# Nanobody substitutions against a LysR substrate-binding domain

The nanobody covered a loop-rich surface of its target, a LysR substrate-binding domain-containing protein from Enterobacteriaceae. The patch comprised the N-terminal segment, the end of a helix with the hydrophobic loop after it, and part of a helix near the C-terminus.

Target sequence: MSFRPRKVRIGIAQTLSAYLLPEMLSDIENRFPLLEIDYFEATAPDLLAALRQHQIDFCLMLTSNIQRDSDLEVETIIRSLRQLWIAPGHALLSQSVIRLRDLVKLPFLMLETDEYPTVITHVWQHAGYMPSIHFRSNSFEAVRSLVAQGNGITILSDLVYRPWSLNGQRVIRRTIEDCITYMDVGVVTNAGQPLSAPAQRFRNFLRSLIVRLEGKN

Starting nanobody: QVQLVESGGGLVQAGGSLRLSCAASGFEFSVYNAYWYRQAPGKEREWVAAIYPNGRSGRYADSVKGRFTISRDNAKNTVYLQMNSLKPEDTAVYYCNVSKFDYPDEDDAYWGQGTQVTVSA

A model of the two together, with the target as the first chain:
């Protein structure tokens, strides 16, 4: 019988590896000091393909827009409210209520990471508006910095919100009254493949830890 | 009856060394993972080091890496923690734990009573 460390392979969405995983690493190490964990960051299609091909044990990913079949089990753990991001001195902030129509002619900064382009496009189309897209980027920090400088606005979730850009400029959040949407975070498993005991314990721990971290914020 | 007894704690000046021992009895120690944790007053218990049953390699928290070495002697049912270059931040009660799992056993029977380590400036 050969000795081998137990290993868990986790798929993770780019948003979550950037904004959730770093806050979890110390607690994971403290709880599972001998568990070997391999993280595989990818797009949603690649994560689901890896899961279906048994290349990873489960995914931690954005769950609002996953096409469910009988082969996938999806569990949403938390929901992160999407809000307007805007510079502190913007004239729109004098309004007590902000609606999606108030944003139509403003420069819109489109994040293109994970599900954001699909979700935001659907929000605008359902409301019957077309946004004035002035910039597209896969970089959260590029979008945050441009908002903070007053070069445009965006709609992003509380999970990825930080009040200061790298240049030390501030971003304000405001609720959009007629646009209540969430970035859902959760776990996706292959329904046809039971998790190993180590993977199941790790999944259960992540669920509890993510809930605890949301409660602190 | 499962029993774990830590020893080797004490008072030491910063930069000094101590060697902790955890003697196990009442179960087949050689098939268990072994862990060292520590707890300072008012803080949560934190992981220090871990070692697999075969004794080949240890894993360490970043705060102790390069300074502490975990080892085991399965013939003596004992796990050790060699602590070098001690710092005042290392002051804590040190606990051993054994577990068949890749995490510490939650059953109190698989925890020792602890040994105090105090590092003076």
């Amino acid at each position: 019988m050969s000795f081998r460390p137990r290993k868990v392979r986790i798929g993770i969405a780019q948003t979550l590896s950037a904004y959730l995983l770093p806050e979890m690493l110390s607690d994971i190490e403290n709880r599972f000091p001998l568990l070997e964990i391999d993280y595989f960051e990818a797009t949603a299609p690649d994560l689901l393909a890896a899961l279906r091909q048994h290349q990873i044990d489960f995914c931690l990913m954005l769950t609002s827009n996953i096409q469910r079949d009988s082969d996938l089990e999806v569990e949403t753990i938390i929901r992160s409210l999407r809000q307007l991001w805007i510079a502190p001195g913007h004239a729109l902030l004098s309004q007590s209520v902000i609606r999606l129509r108030d944003l139509v002619k403003l420069p819109f900064l489109m994040l293109e990471t994970d599900e954001y382009p699909t979700v935001i496009t659907h929000v605008w189309q359902h409301a019957g508006y077309m946004p004035s897209i002035h910039f597209r980027s896969n970089s959260f920090e590029a979008v945050r910095s441009l908002v903070a400088q007053g070069n445009g606005i965006t709609i992003l979730s509380d999970l990825v919100y930080r009040p200061w850009s790298l240049n030390g400029q501030r971003v304000i959040r405001r609720t959009i009254e007629d646009c209540i949407t969430y970035m859902d975070v959760g776990v996706v498993t292959n329904a046809g493949q039971p998790l190993s005991a180590p993977a199941q314990r790790f999944r259960n721990f992540l669920r509890s830890l993510i809930v605890r971290l949301e409660g602190k914020n | 009856q499962v029993q774990l007894v830590e020893s080797g704690g004490g008072l030491v000046q910063a930069g000094g060394s101590l060697r902790l021992s955890c003697a196990a009895s009442g179960f087949e120690f050689s098939v268990y993972n072994a862990y060292w944790y520590r707890q300072a007053p008012g803080k949560e218990r934190e992981w220090v080091a871990a070692i697999y049953p075969n004794g080949r390699s240890g894993r360490y928290a970043d705060s102790v890496k390069g300074r502490f070495t975990i080892s085991r002697d399965n013939a003596k049912n004992t796990v050790y923690l060699q602590m070098n270059s001690l710092k005042p931040e290392d002051t804590a009660v040190y606990y051993c734990n054994v577990s068949k799992f890749d995490y510490p056993d939650e059953d109190d029977a698989y925890w020792g009573q602890g040994t105090q380590v105090t590092v003076s400036a």

Residues are numbered sequentially along each chain, not by an antibody scheme. All structures, and all gains, losses and neutral effects, are computational estimates rather than measurements.

At the start, binder N33, Y35, A50, Y52, R59 and D102 surrounded target L34. Framework residues Y37 and W47 hydrogen-bonded to target N30, and CDR3 reached target R31, F32 and R201. Each step was compared with the parent, the best design up to that point.

## Step 1: E106->Q

E106->Q in CDR3 was predicted to weaken binding and was dropped. The glutamate had formed a salt bridge with target R31, which the glutamine only grazed. The two side chains are similar in size, so the lost charge was the likely cause.

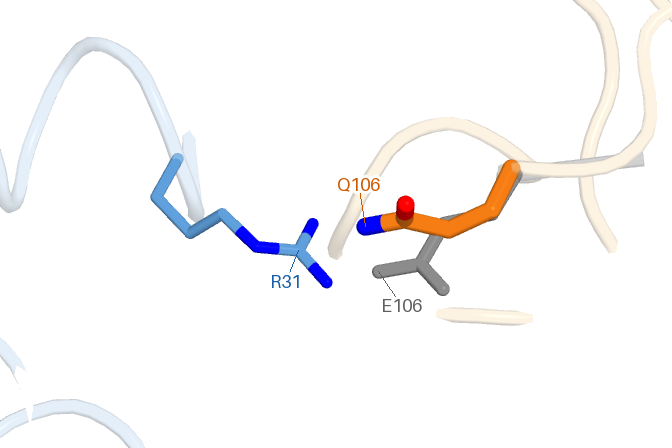
E106->Q beside target R31, with the old side chain gray, the new one orange and the target blue. Throughout, dashed lines are the polar contacts of just the one model drawn; the discussion ignores those that don't recur across predictions.

## Step 2: A50->T + I51->F

The CDR2 pair A50->T + I51->F was computed to be highly unfavorable and was discarded. A50 had rested against target L34, while I51 hardly reached it. The variant could not be placed reliably on the target. Crowding by the larger side chains was plausible, but neither substitution was tested alone.

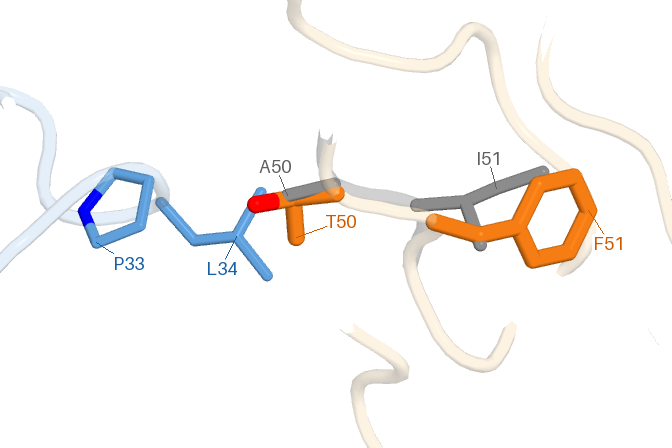
A50->T + I51->F laid onto the parent's pose, near target P33 and L34.

## Step 3: Y35->K + D102->L

Combining Y35->K in CDR1 with D102->L in CDR3 was predicted to diminish binding sharply, so the parent stayed. Binder Y35 had covered target P33 and L34, and D102 had touched target L34 and L35. No dependable binding arrangement emerged. A lysine charge may have suited the nonpolar loop poorly, although this step could not separate the two changes.

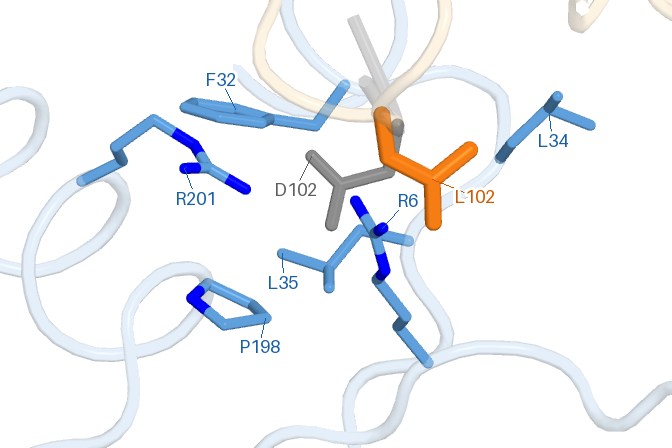
D102->L laid onto the parent's pose, among target R6, F32, L34 and L35.

## Step 4: R59->G + E106->S

R59->G + E106->S was predicted to be harmless, but offered no gain and was not kept. In CDR2, glycine gave up the arginine's hydrogen bond to the target P33 backbone and its contact with target L34. Binder P53 also left target F3.

Serine lost the salt bridge to target R31, but binder D105 formed one instead, and binder D62 no longer sat near the like-charged target E29. These shifts may have offset the losses.

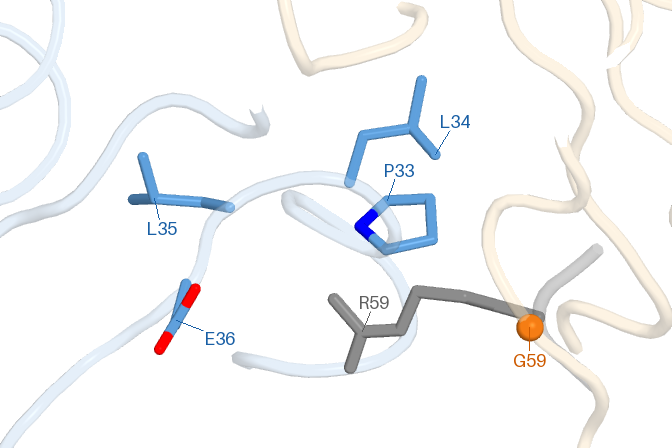
R59->G beside target P33, L34, L35 and E36.

## Step 5: N54->D

N54->D in CDR2 was predicted to boost binding, and the variant became the parent. Aspartate settled against target F3, which asparagine had only brushed. Elsewhere, binder D102 gained hydrogen bonds to the backbones of target R6 and L35, binder P104 met target P33, and binder D62 was no longer close to target E29. With no new salt bridge, the benefit may have come from a better overall fit.

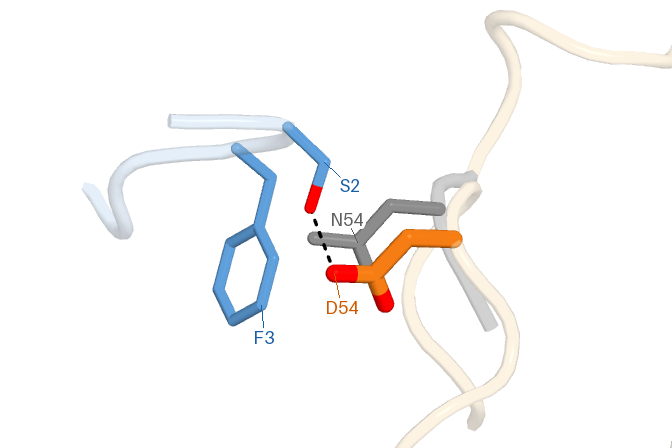
N54->D next to target S2 and F3.

## Step 6: D102->Y + Y103->W

Together, D102->Y + Y103->W in CDR3 were predicted to strengthen binding, and both were carried forward with D54. Y102 kept the contacts with target R6, L34 and L35 and added target F3. Its backbone hydrogen bond with L34 survived, while the bonds to R6 and L35 did not.

W103 lay against target F32, P198 and R201, without the tyrosine's R31 contact or hydrogen bond to R201. Binder D54, P104 and E106 also lost some packing. Broader aromatic surfaces apparently outweighed these losses, though the share of each substitution was unresolved.

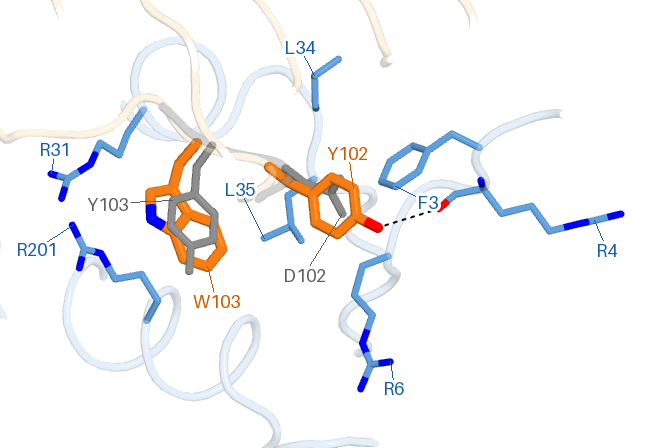
D102->Y + Y103->W with target F3, R6, R31, L34, L35 and R201.

## Step 7: W103->F

W103->F was predicted to be very harmful, and tryptophan was retained. The indole had spanned target F32, P198 and R201, whereas phenylalanine scarcely reached F32. Binder Y102 also lost its backbone hydrogen bond with target L34. Lacking both tryptophan's second ring and tyrosine's hydroxyl, phenylalanine probably could not bridge the target's loop and helix.

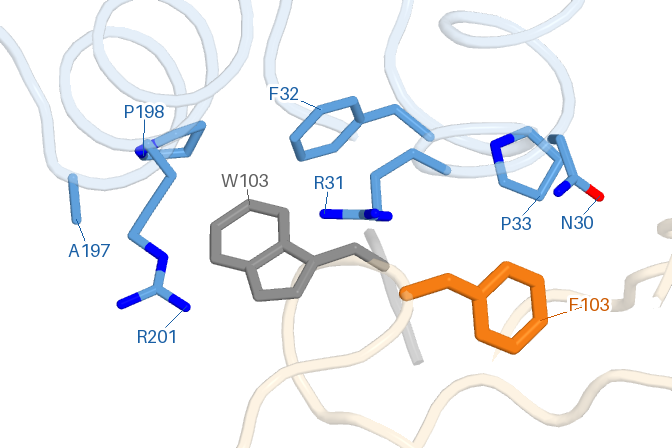
W103->F near target R31, F32, P198 and R201.

## Step 8: Y35->N

On its own, Y35->N was computed to be strongly unfavorable and was rejected. The binder's ring had lain across target P33 and L34, and without it the model found no convincing placement. A small polar amide presumably could not replace that surface. Losing the same ring may have been enough to explain step 3.

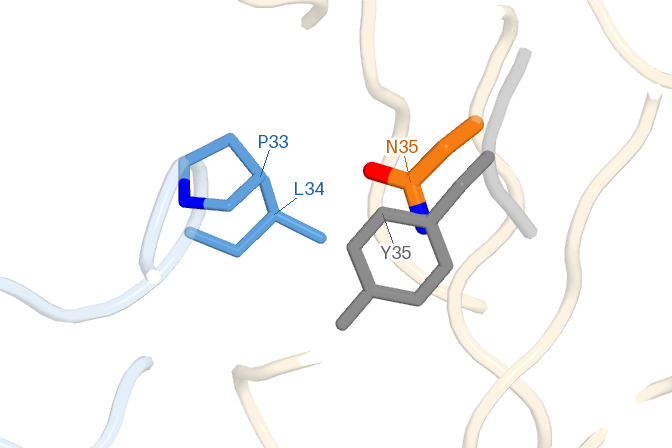
Y35->N facing target P33 and L34.

## Step 9: G58->S

G58->S in CDR2 was computed to be neutral, leaving the parent in place. Neither residue made lasting contact with the target, which probably explained the tolerance. Binder Y102 lost its contact with target F3 at no evident cost.

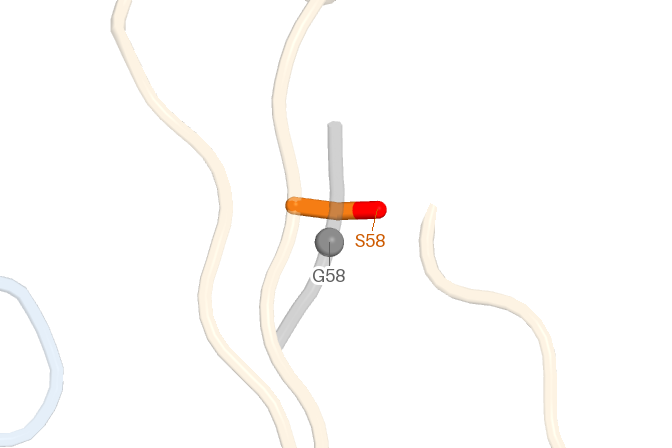
G58->S, with no target residue near enough to be drawn.

## Step 10: Y52->F

Predicted binding was essentially unchanged by Y52->F in CDR2, which was not adopted. Tyrosine had touched target F3, P5 and L34 and hydrogen-bonded to the L34 backbone. Phenylalanine lay against target R6 and L34 without that bond. Binder Y102 left target F3, and binder R59 came near the like-charged target R6. The hydroxyl appeared dispensable while a ring still met L34.

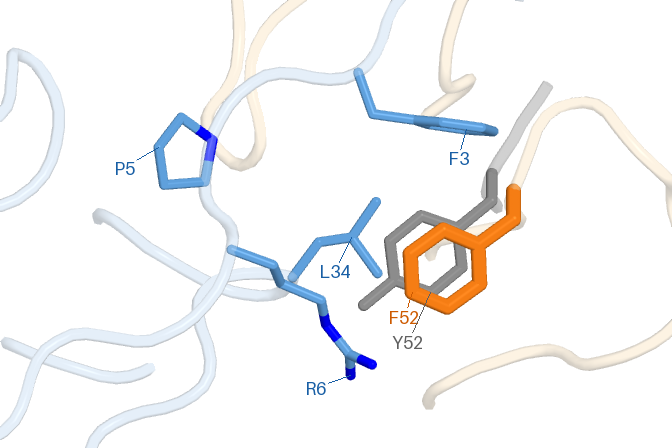
Y52->F among target F3, P5, R6 and L34.

## Step 11: Y52->S

Y52->S was predicted to weaken binding greatly, so tyrosine stayed. Serine held none of the contacts with target F3, P5 or L34. Read alongside step 10, this suggested that the position depended on the bulk and reach of the ring, which a hydroxyl on a short side chain could not supply.

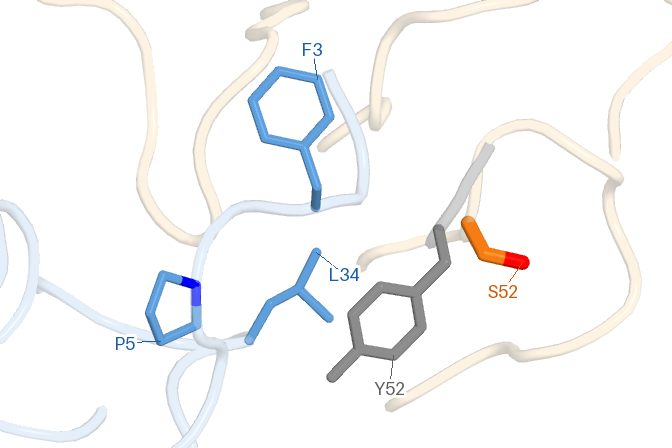
Y52->S with target F3, P5 and L34.

## Step 12: R59->N

The substitution R59->N was predicted to diminish binding and was set aside. Asparagine preserved the hydrogen bond to the target P33 backbone but no longer leaned on target L34. That lost packing may have mattered. Glycine had lost it without a net penalty in step 4, however, in a different parent and with possible compensation elsewhere.

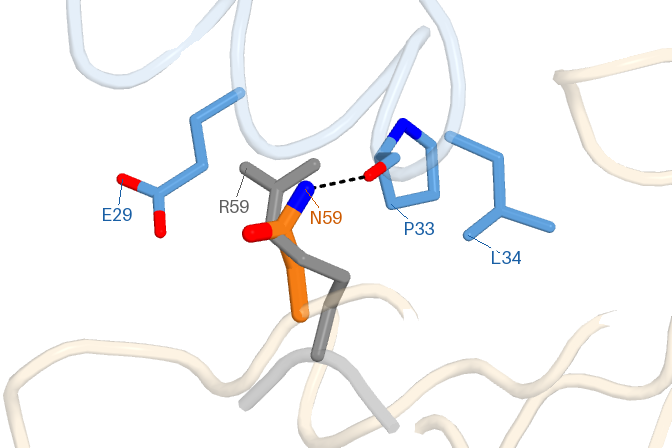
R59->N near target E29, P33 and L34.

## Step 13: R59->K

R59->K was predicted to be harmless but no improvement, and arginine remained. Lysine kept the contact with target L34 and gave up the hydrogen bond to target P33, the reverse of asparagine. Binder Y102 again left target F3. In this parent, a long aliphatic stem, perhaps helped by its positive charge, seemed worth more than the hydrogen bond.

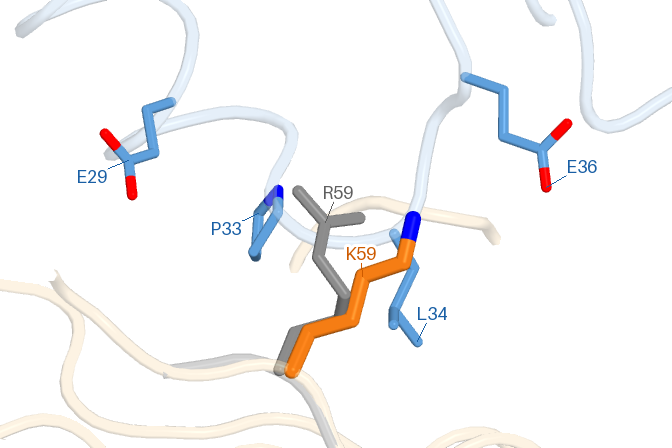
R59->K near target E29, P33, L34 and E36.

## Step 14: F101->Y + Y102->L

The computed effect of F101->Y + Y102->L in CDR3 was neutral, and the pair was not taken forward. Binder position 101 had no persistent target contact with either ring. L102 still touched target R6, L34 and L35, but lost target F3 and the backbone hydrogen bond with L34. An aromatic residue at 102 therefore seemed unnecessary, at least beside Y101.

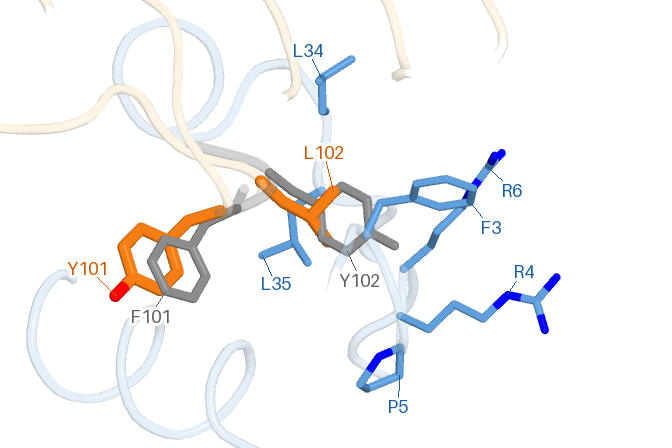
F101->Y + Y102->L with target F3, R6, L34 and L35.

## Step 15: A50->V + W103->Q

A50->V + W103->Q was predicted to be severely harmful, and the parent was kept. A50 had sat against target P33 and L34, and W103 against target F32, P198 and R201. The variant had no trustworthy position on the target. Valine may have crowded the loop, glutamine may have offered too little surface, or both.

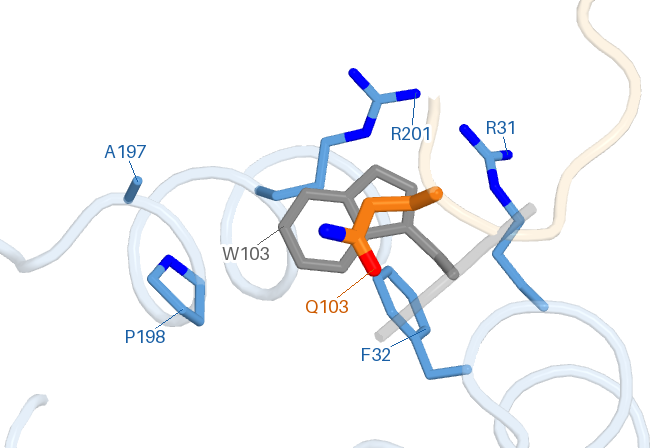
W103->Q laid onto the parent's pose, near target F32, P198 and R201.

## Step 16: R56->H

R56->H in CDR2 made no appreciable difference to predicted binding and was not retained. Arginine had only skimmed target S2, and histidine found no stable partner, consistent with a peripheral position. The contact between binder Y102 and target F3 also disappeared.

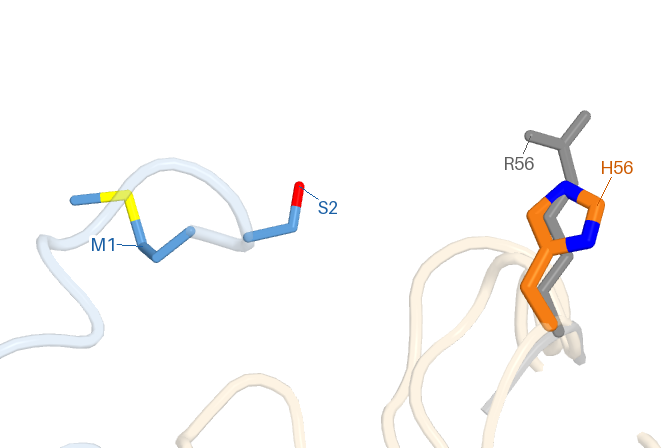
R56->H beside target M1 and S2.

## Final design: N54->D + D102->Y + Y103->W

The best design came from step 6. It was predicted to bind more strongly than the start, with moderate confidence in its modelled interface. In that model, binder D54 touched target S2 and hydrogen-bonded to the target F3 backbone, while binder E106 formed salt bridges with target R31 and R201.

Final nanobody: QVQLVESGGGLVQAGGSLRLSCAASGFEFSVYNAYWYRQAPGKEREWVAAIYPDGRSGRYADSVKGRFTISRDNAKNTVYLQMNSLKPEDTAVYYCNVSKFYWPDEDDAYWGQGTQVTVSA

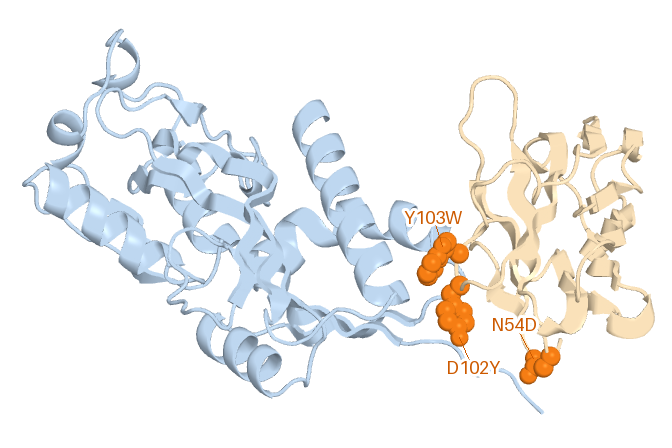
The final complex, with the target pale blue, the binder pale orange and the side chains from N54->D + D102->Y + Y103->W as orange spheres.

## What the predictions favored

The predictions favored enclosing target P33 and L34 with binder Y35, an aromatic ring at 52, and preferably arginine or lysine at 59. In CDR3, they favored tryptophan at 103 across target F32, P198 and R201, accompanied by tyrosine at 102 (or leucine, with Y101), and an acidic residue within reach of target R31. Aspartate was preferred to asparagine at binder position 54. Framework Y37 and W47 held target N30 but were never varied.

The clearest changes to avoid were small polar residues at binder positions 35 and 52, phenylalanine at 103, asparagine at 59, and removing the charge at 106 without a replacement. Enlarging binder A50 also looked risky, although it was only tried alongside other substitutions.